# Interface substitutions in a minibinder against 14 kDa phosphohistidine phosphatase

The starting design is a 72-residue helical minibinder that lies against its target, a metazoan 14 kDa phosphohistidine phosphatase, mainly through its second helix. All structures and binding effects described here are model predictions, and experiments might show something different.

Target sequence: MAGAALSRVPAVQIDGDGVFKYVLLRVRGPGAPAKDVVRGHAWAEYHADLLERTAEELARHGLSCECLGGGRLSHRPEERKIHVYGYSVGFGRADHAVTTEKLKAEYPDYEITWADEGY

Starting design: GLSREEVEEAEVELRYIRELLRRLVGMPRLPFQILVSRYLEDVSDLRAGRSRRLPERVERFRRRVERAVAAQ

Here is the predicted structure of the unmutated complex.
Amino acid sequence: MAGAALSRVPAVQIDGDGVFKYVLLRVRGPGAPAKDVVRGHAWAEYHADLLERTAEELARHGLSCECLGGGRLSHRPEERKIHVYGYSVGFGRADHAVTTEKLKAEYPDYEITWADEGY
Amino acid sequence: GLSREEVEEAEVELRYIRELLRRLVGMPRLPFQILVSRYLEDVSDLRAGRSRRLPERVERFRRRVERAVAAQ
């Protein structure tokens, strides 16, 4: 059941501390509406690394994805702050407002801000 | 190292390739998108002084994409 597999895809997976690249991905499966998810990690040398790793993981469950753009996250857990900014050269700027709403759901006690500027 | 002009020419060609990729139909285009994105990021980092990594031969990659588009 594609809806069950898709519902198990976390809406947000990001490093717990630091400044790192992120992408906003649209995940698709049969029989359910697409789901947009946030992926951000310091191990990603390129925005494409986040897409590649996630696409490989999703394919194991019959799911696919496309990149809606990217940017960077500054995650400061000691201050309970996240800042979403910048863009991906290859995939463009993600809609940071969408990313921010997803982050607020996962970090309800955080101050989360975004800007289109920066890299 | 590459001249500023050579870096700019590589970027123009990579953006053209990205546009060509939008024309691929019924073929898995994800690996091409990943490569183009990496190369564009390499060029951007090089221009900004964040990296000394040189893009590989973009012309050969362009021809691969053009052939794939033409074959459909």
């Amino acid at each position: 059941m594609a809806g069950a597999a898709l519902s198990r895809v976390p809406a947000v997976q990001i490093d717990g501390d630091g400044v790192f690249k992120y992408v906003l991905l649209r995940v698709r499966g049969p029989g359910a509406p697409a789901k947009d998810v946030v992926r951000g990690h310091a191990w990603a040398e390129y925005h494409a690394d986040l897409l590649e790793r996630t696409a490989e993981e999703l394919a194991r469950h019959g799911l696919s994805c496309e990149c809606l753009g990217g940017g960077r996250l500054s995650h400061r857990p000691e201050e309970r702050k996240i800042h979403v900014y910048g863009y991906s050269v290859g995939f463009g700027r993600a809609d940071h407002a969408v990313t921010t709403e997803k982050l607020k759901a996962e970090y309800p006690d955080y101050e989360i801000t975004w800007a289109d500027e920066g890299y | 190292g590459l001249s500023r002009e050579e870096v700019e020419e590589a970027e123009v060609e990579l953006r053209y390739i990205r546009e060509l990729l939008r024309r691929l139909v019924g073929m898995p285009r994800l690996p091409f998108q990943i490569l183009v994105s990496r190369y564009l990021e390499d060029v951007s980092d090089l221009r900004a002084g964040r990296s000394r990594r040189l893009p590989e031969r973009v012309e050969r990659f362009r021809r691969r994409v053009e052939r794939a588009v033409a074959a459909q």

Early in helix 2, binder L30, I34 and R38 meet a target helix that carries A48, D49, L51 and E52. Binder S37 and S44, with R18 from helix 1, face the target's V89–F91 loop. Binder R38, E41, D42 and R53 gather around target Y46, and E41 also pairs with target K21. Each design is compared with the reference, the best design so far, which at first is the starting design.

## Helix 2 and the target loops

The first design carries S37→D + L40→T + E41→Y, all in helix 2. In the reference, S37 rests on target F91, L40 grazes target V89 and G90, and E41 contacts target K21 and Y46. The predicted effect is strongly negative, and the substitutions are dropped. No reliable complex emerges, so the lost salt bridge and the new charge beside an aromatic ring are only candidate causes.

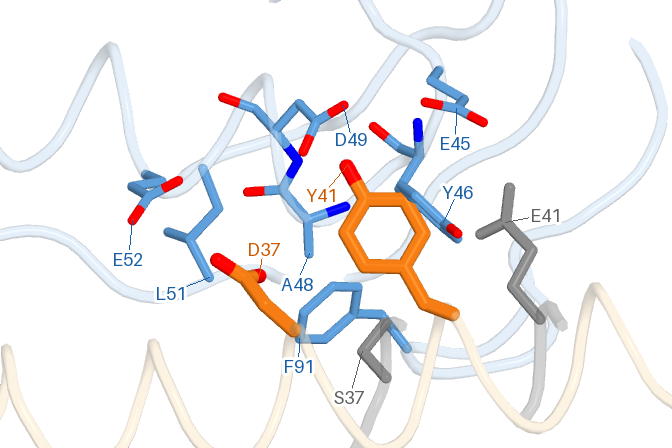
E41→Y and S37→D are laid onto the reference pose, with old side chains in gray, new ones in orange, and target residues including Y46 and F91 in blue. Here and below, any dashes link polar atoms that lie close in one sampled model; the text goes by what most predictions agree on, which may be fewer bonds.

L40→M alone alters the leucine at the fringe of target V89 and G90. Predicted binding is about the same, and L40 stays. Methionine sits more fully against both residues, while binder R53 loses its hydrogen bond to target Y46. The added packing appears to bring no net benefit.

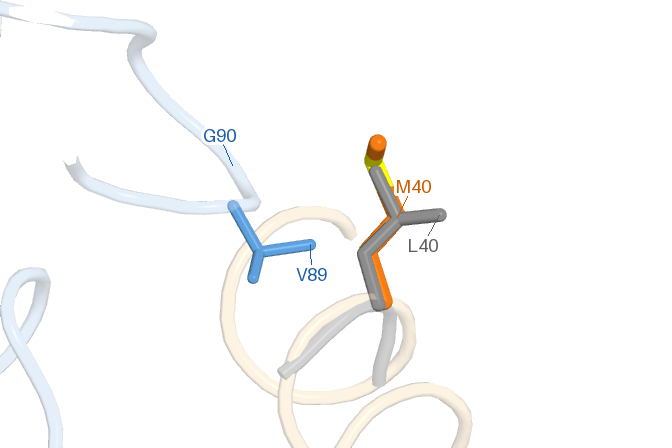
L40→M is shown beside target V89 and G90.

R18→Y + D42→P + S44→D replaces an arginine that hydrogen-bonds to the backbone of target V89 and G90, an aspartate bonded to target Y46, and a serine lying on V89. The predicted effect is neutral, so the reference stands. Y18 makes no steady contact, P42 touches Y46 without a hydrogen bond, and D44 remains on V89. Binder E41 loses its salt bridge to target K21 while binder R64 gains one to target E52, so losses and gains may offset each other.

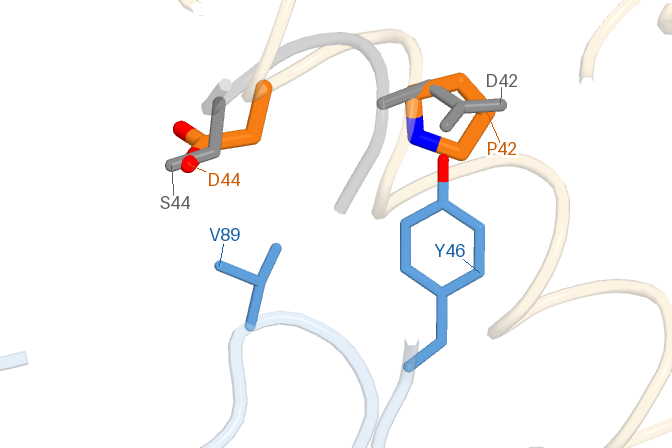
D42→P and S44→D appear with target Y46 and V89.

A10→L + E19→S + S37→N changes two helix 1 residues that lack steady target contacts, along with the serine on target F91. This design is predicted to bind much more tightly and becomes the reference, with all three substitutions carried forward. N37 lies against target G90 and F91 and hydrogen-bonds to the F91 backbone, while L10 and S19 still make no steady contact. An amide that reaches farther than the serine hydroxyl is a plausible reason, although this design does not isolate it.

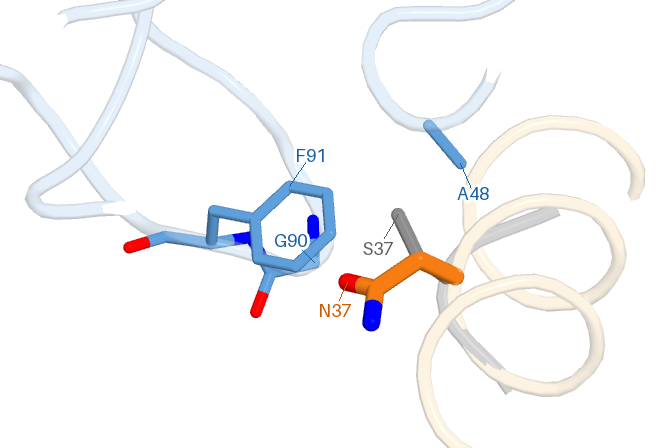
S37→N is shown with target A48, G90 and F91.

## Position 37 and the charged residues around target Y46

In N37→Y + E41→R + R53→W, the asparagine on the target loop changes along with two charged residues. In the current reference, E41 pairs with target K21, hydrogen-bonds to target H47 and touches Y46 and V89, while R53 bonds to target E45 and Y46. The result is a far poorer predicted binder and is set aside. Its placement is uncertain, but arginine may be repelled by K21, and the new rings may be hard to accommodate.

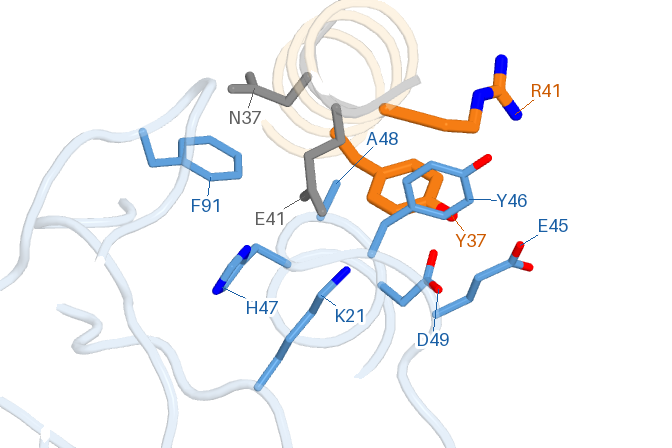
E41→R and N37→Y are laid onto the reference pose near target K21, Y46, H47 and F91.

L30→V + N37→D + R38→D alters the leucine on target L51, the asparagine on target F91, and the arginine that forms salt bridges with target D49 and E52. Predicted binding is much weaker, and the reference is retained. The design has no dependable docked position. Charge offers a likely explanation, since an aspartate at 38 would face two target carboxylates, though the other substitutions may contribute.

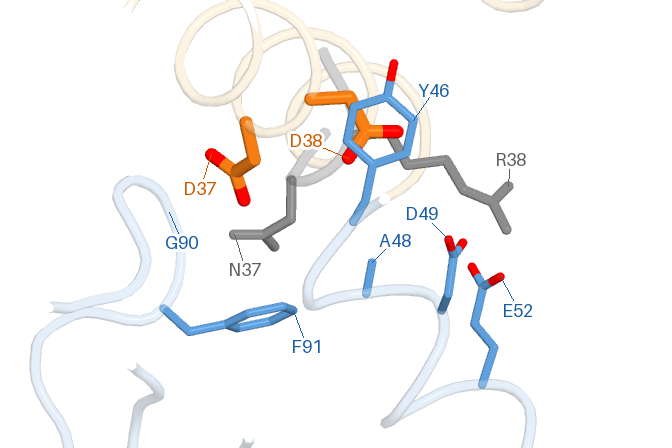
N37→D and R38→D are shown with target residues including D49, E52 and F91.

The next design, N37→H + E41→D + R53→L, involves the residues bonded to target F91, to K21 and H47, and to E45 and Y46, respectively. It is predicted to bind far more weakly and is not kept. No bound arrangement is well defined. Aspartate preserves the charge at 41 but may be too short to reach the same partners, and the leucine side chain cannot make arginine's polar bonds.

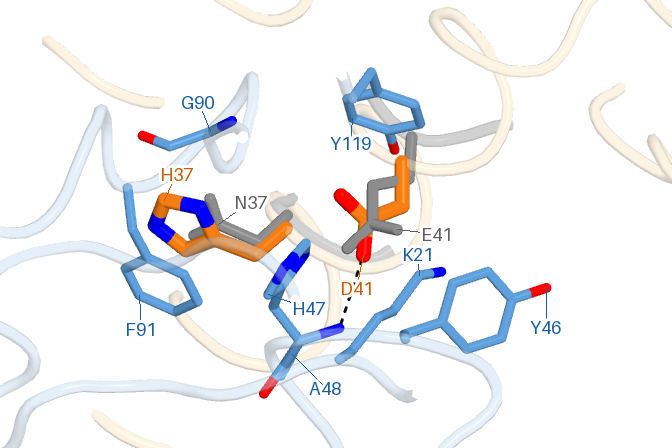
E41→D and N37→H appear near target K21, Y46, H47 and F91.

I34→N + N37→F + D42→F changes the isoleucine against target E52 and the side chains that hydrogen-bond to target F91 and Y46. The predicted effect is large and negative, leaving the reference in place. The new contacts cannot be assigned reliably. Phenylalanine can supply neither hydrogen bond, which may matter alongside its bulk and the loss of a nonpolar side chain at 34.

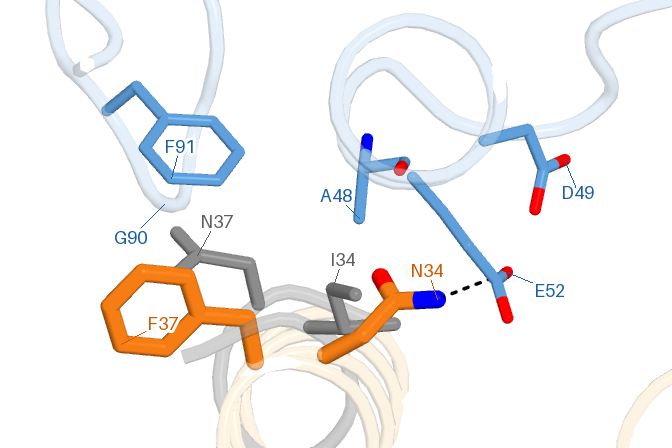
N37→F and I34→N are shown with target A48, D49, E52, G90 and F91.

N37→E changes only the asparagine that contacts target G90 and F91. It gives a poorer predicted binder, so N37 stays. Glutamate still lies against both residues, but the hydrogen bond to the F91 backbone is gone. This suggests that a neutral amide, which can donate a hydrogen bond, suits the site better than a longer, charged side chain.

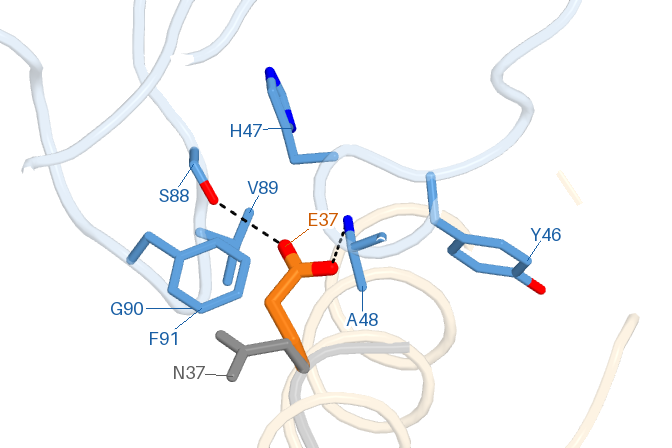
N37→E is shown among target Y46–A48 and S88–F91.

N37→D + E41→D + R50→Q alters the contacts with target F91, K21 and H47, together with the loop arginine resting on target Y119. The design is predicted to bind much more weakly and is discarded. It cannot be placed on the target with confidence. Although both aspartate substitutions look conservative, one removes a hydrogen-bond donor and the other shortens a salt-bridging side chain, and either could be costly.

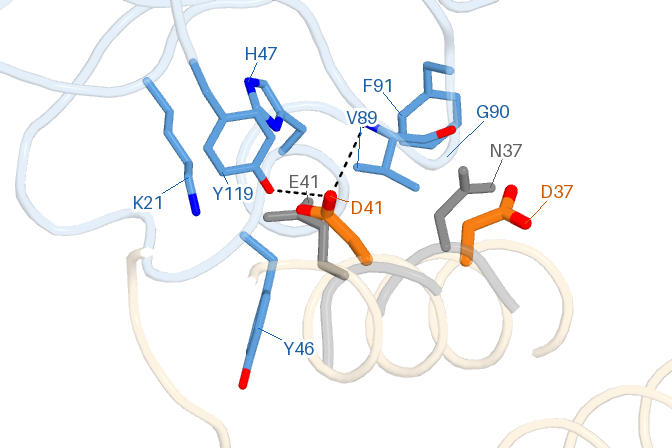
E41→D and N37→D appear with target residues including K21, H47, F91 and Y119.

N37→S + L40→M + R53→M replaces the asparagine on target F91, the leucine skirting target V89 and G90, and the arginine bonded to target E45 and Y46. The predicted effect is strongly negative, and the reference is unchanged. The modelled complex is too uncertain to interpret. Because L40→M alone is neutral in the starting design, the loss of polar bonds at 37 and 53 is the likelier cause.

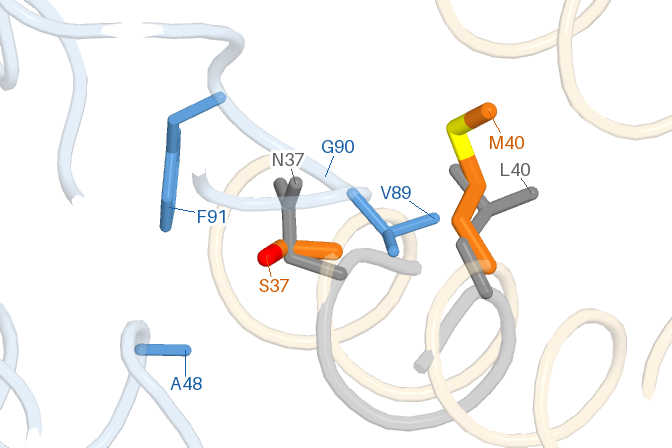
N37→S and L40→M are shown beside target A48 and V89–F91.

R15→A + N37→L + S44→D changes a helix 1 arginine with no steady target contact, the asparagine on target G90 and F91, and the serine on target V89. This is a better predicted binder, and all three substitutions enter the new reference. L37 touches target A48 as well as G90 and F91, D44 stays on V89, and binder I34 gains contact with target A48 and L51. Binder R18 and R53 lose polar bonds, and binder R57 comes close to the like charge of target K21. Wider nonpolar packing may compensate, but the gain could also come from position 15 or 44.

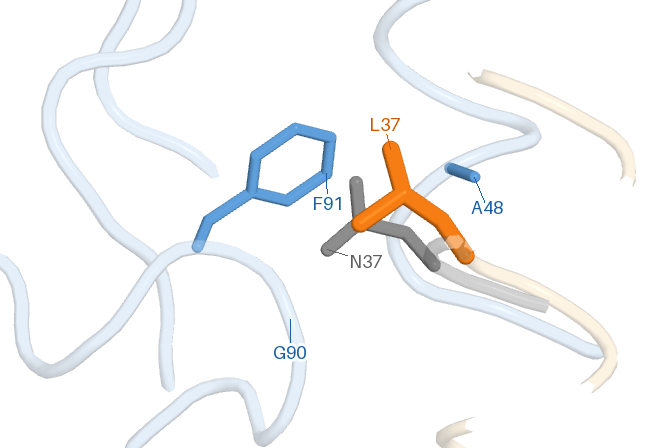
N37→L is shown with target A48, G90 and F91.

## Helix 3 and the acidic target residues

D45→E + R60→Q + F61→M spans binder helices 2 and 3. Binder D45 and F61 only brush target Y119 and Y46, respectively, whereas R60 forms a salt bridge with target E45. Predicted binding is far weaker, and none of the three is kept. The new glutamate hydrogen-bonds to Y119, but Q60 hardly reaches target E45. Binder R57 also loses its bond to that residue's backbone, R64 its salt bridge to target E52, and L37 its contact with target A48. The pattern suggests a loosening of helix 3 that the new hydrogen bond cannot offset.

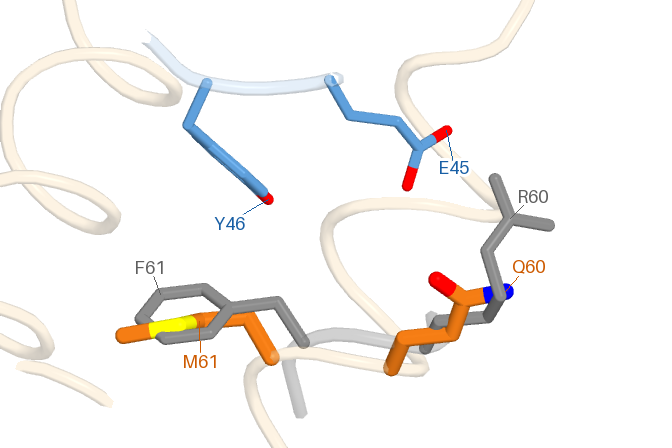
R60→Q and F61→M appear beside target E45 and Y46.

R38→A + L40→S + D42→L replaces the arginine paired with target D49 and E52, the leucine near target V89, and the aspartate bonded to target Y46. The design is a much poorer predicted binder, so the reference holds. No trustworthy pose is available. Since an earlier design tolerates proline at 42, the missing R38 salt bridges are a reasonable suspect, though they are not tested alone.

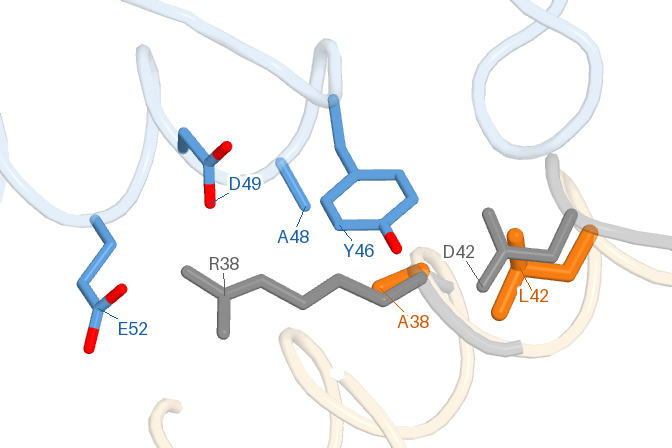
R38→A and D42→L are shown with target Y46, A48, D49 and E52.

## The target's F91 loop and the neighboring helix

L37→N exchanges the leucine on target A48, G90 and F91 for asparagine, with A15 and D44 still in place. The predicted effect is positive, and this design becomes the reference. N37 regains the hydrogen bond to the F91 backbone and binder Q33 now touches F91, while I34 loses contact with target A48 and L51. The backbone bond thus appears to be worth more than leucine's broader packing. By inference, the earlier gain comes from R15→A, S44→D or both, although their own contacts do not explain it.

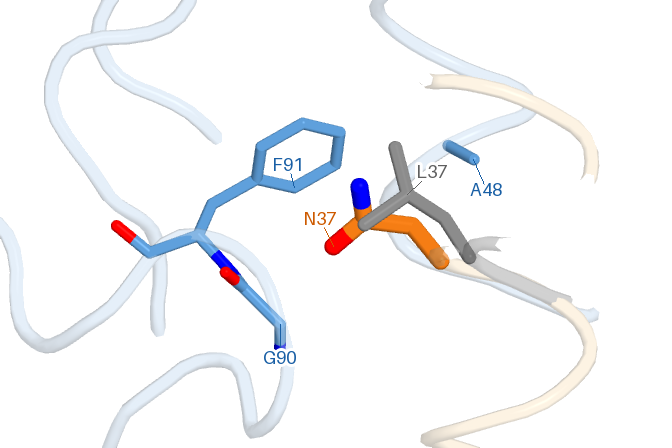
L37→N is shown with target A48, G90 and F91.

N37→V + E41→M + D44→T changes the residues that contact target G90 and F91, target K21, Y46 and H47, and target V89, respectively. This design is predicted to bind far more weakly and is not carried forward. Its position on the target is unresolved. Valine and methionine cannot make the side-chain hydrogen bonds or salt bridge of N37 and E41, which probably contributes.

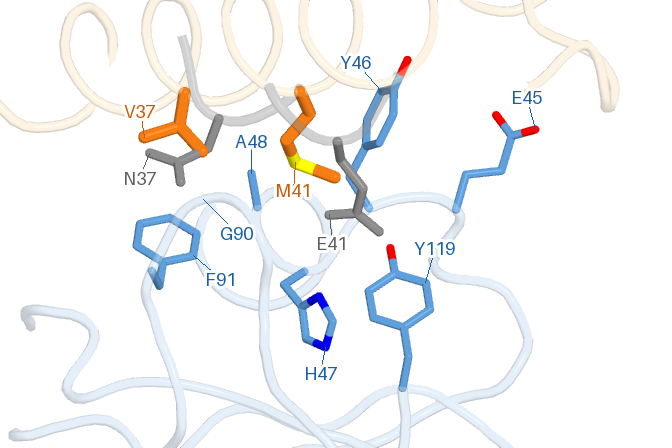
E41→M and N37→V appear with target residues including Y46, H47, G90 and F91.

I34→V shortens the side chain resting against target E52. Predicted binding is essentially unchanged, and I34 stays. Valine touches both target A48 and E52, and binder L30 gains contact with target A55. Either branched nonpolar residue seems to fit this part of the target helix.

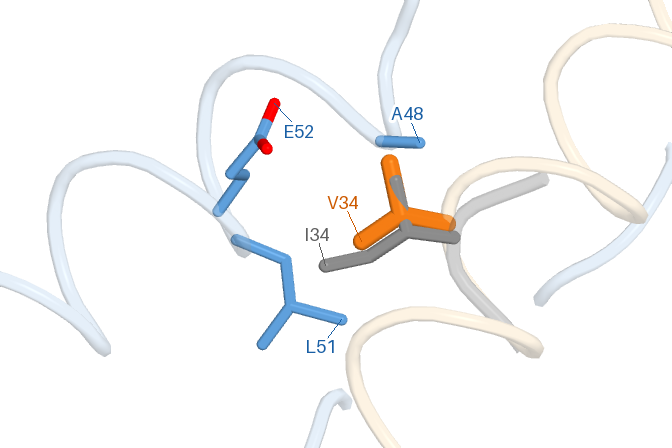
I34→V is shown beside target A48, L51 and E52.

## The interface as a whole

The best design overall is the one produced by L37→N. It differs from the starting design by A10→L + R15→A + E19→S + S37→N + S44→D, is predicted to bind much more tightly, and has a confidently modelled interface.

Final design: GLSREEVEELEVELAYIRSLLRRLVGMPRLPFQILVNRYLEDVDDLRAGRSRRLPERVERFRRRVERAVAAQ

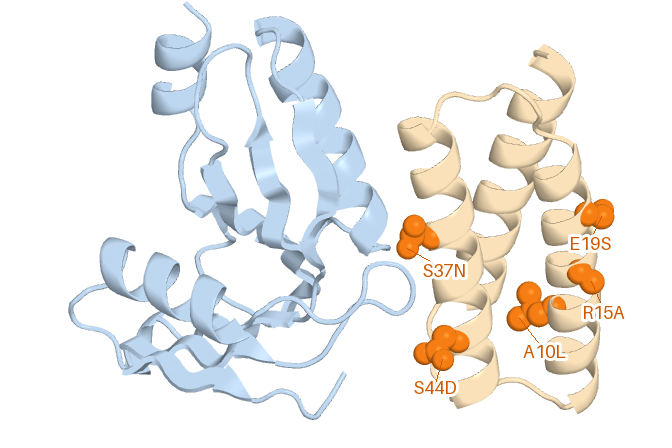
The whole final complex is shown with the target in pale blue, the binder in pale orange, and side chains that differ from the start as orange spheres.

The predictions favor a binder whose second helix presents polar groups of the proper length and charge. The clearest preference is at binder position 37, where asparagine bonds to the target F91 backbone and outperforms both leucine and glutamate in single substitutions. They also appear to favor glutamate at 41 for target K21 and H47, arginine at 38 for target D49 and Y46, and helix 3 arginines at 57, 60 and 64 for target E45, Y46 and E52. These further preferences rest on contacts and combined substitutions, so they are less certain.

There is more latitude at binder position 34, which accepts isoleucine or valine, and at 40, which accepts leucine or methionine. A15 and D44 are favored as a pair. The predictions argue against an acid at 37 and, more tentatively, against aromatic rings there, a shorter, neutral or positive residue at 41, and removal of the positive charges at 38 and 60 that face the target's acidic residues.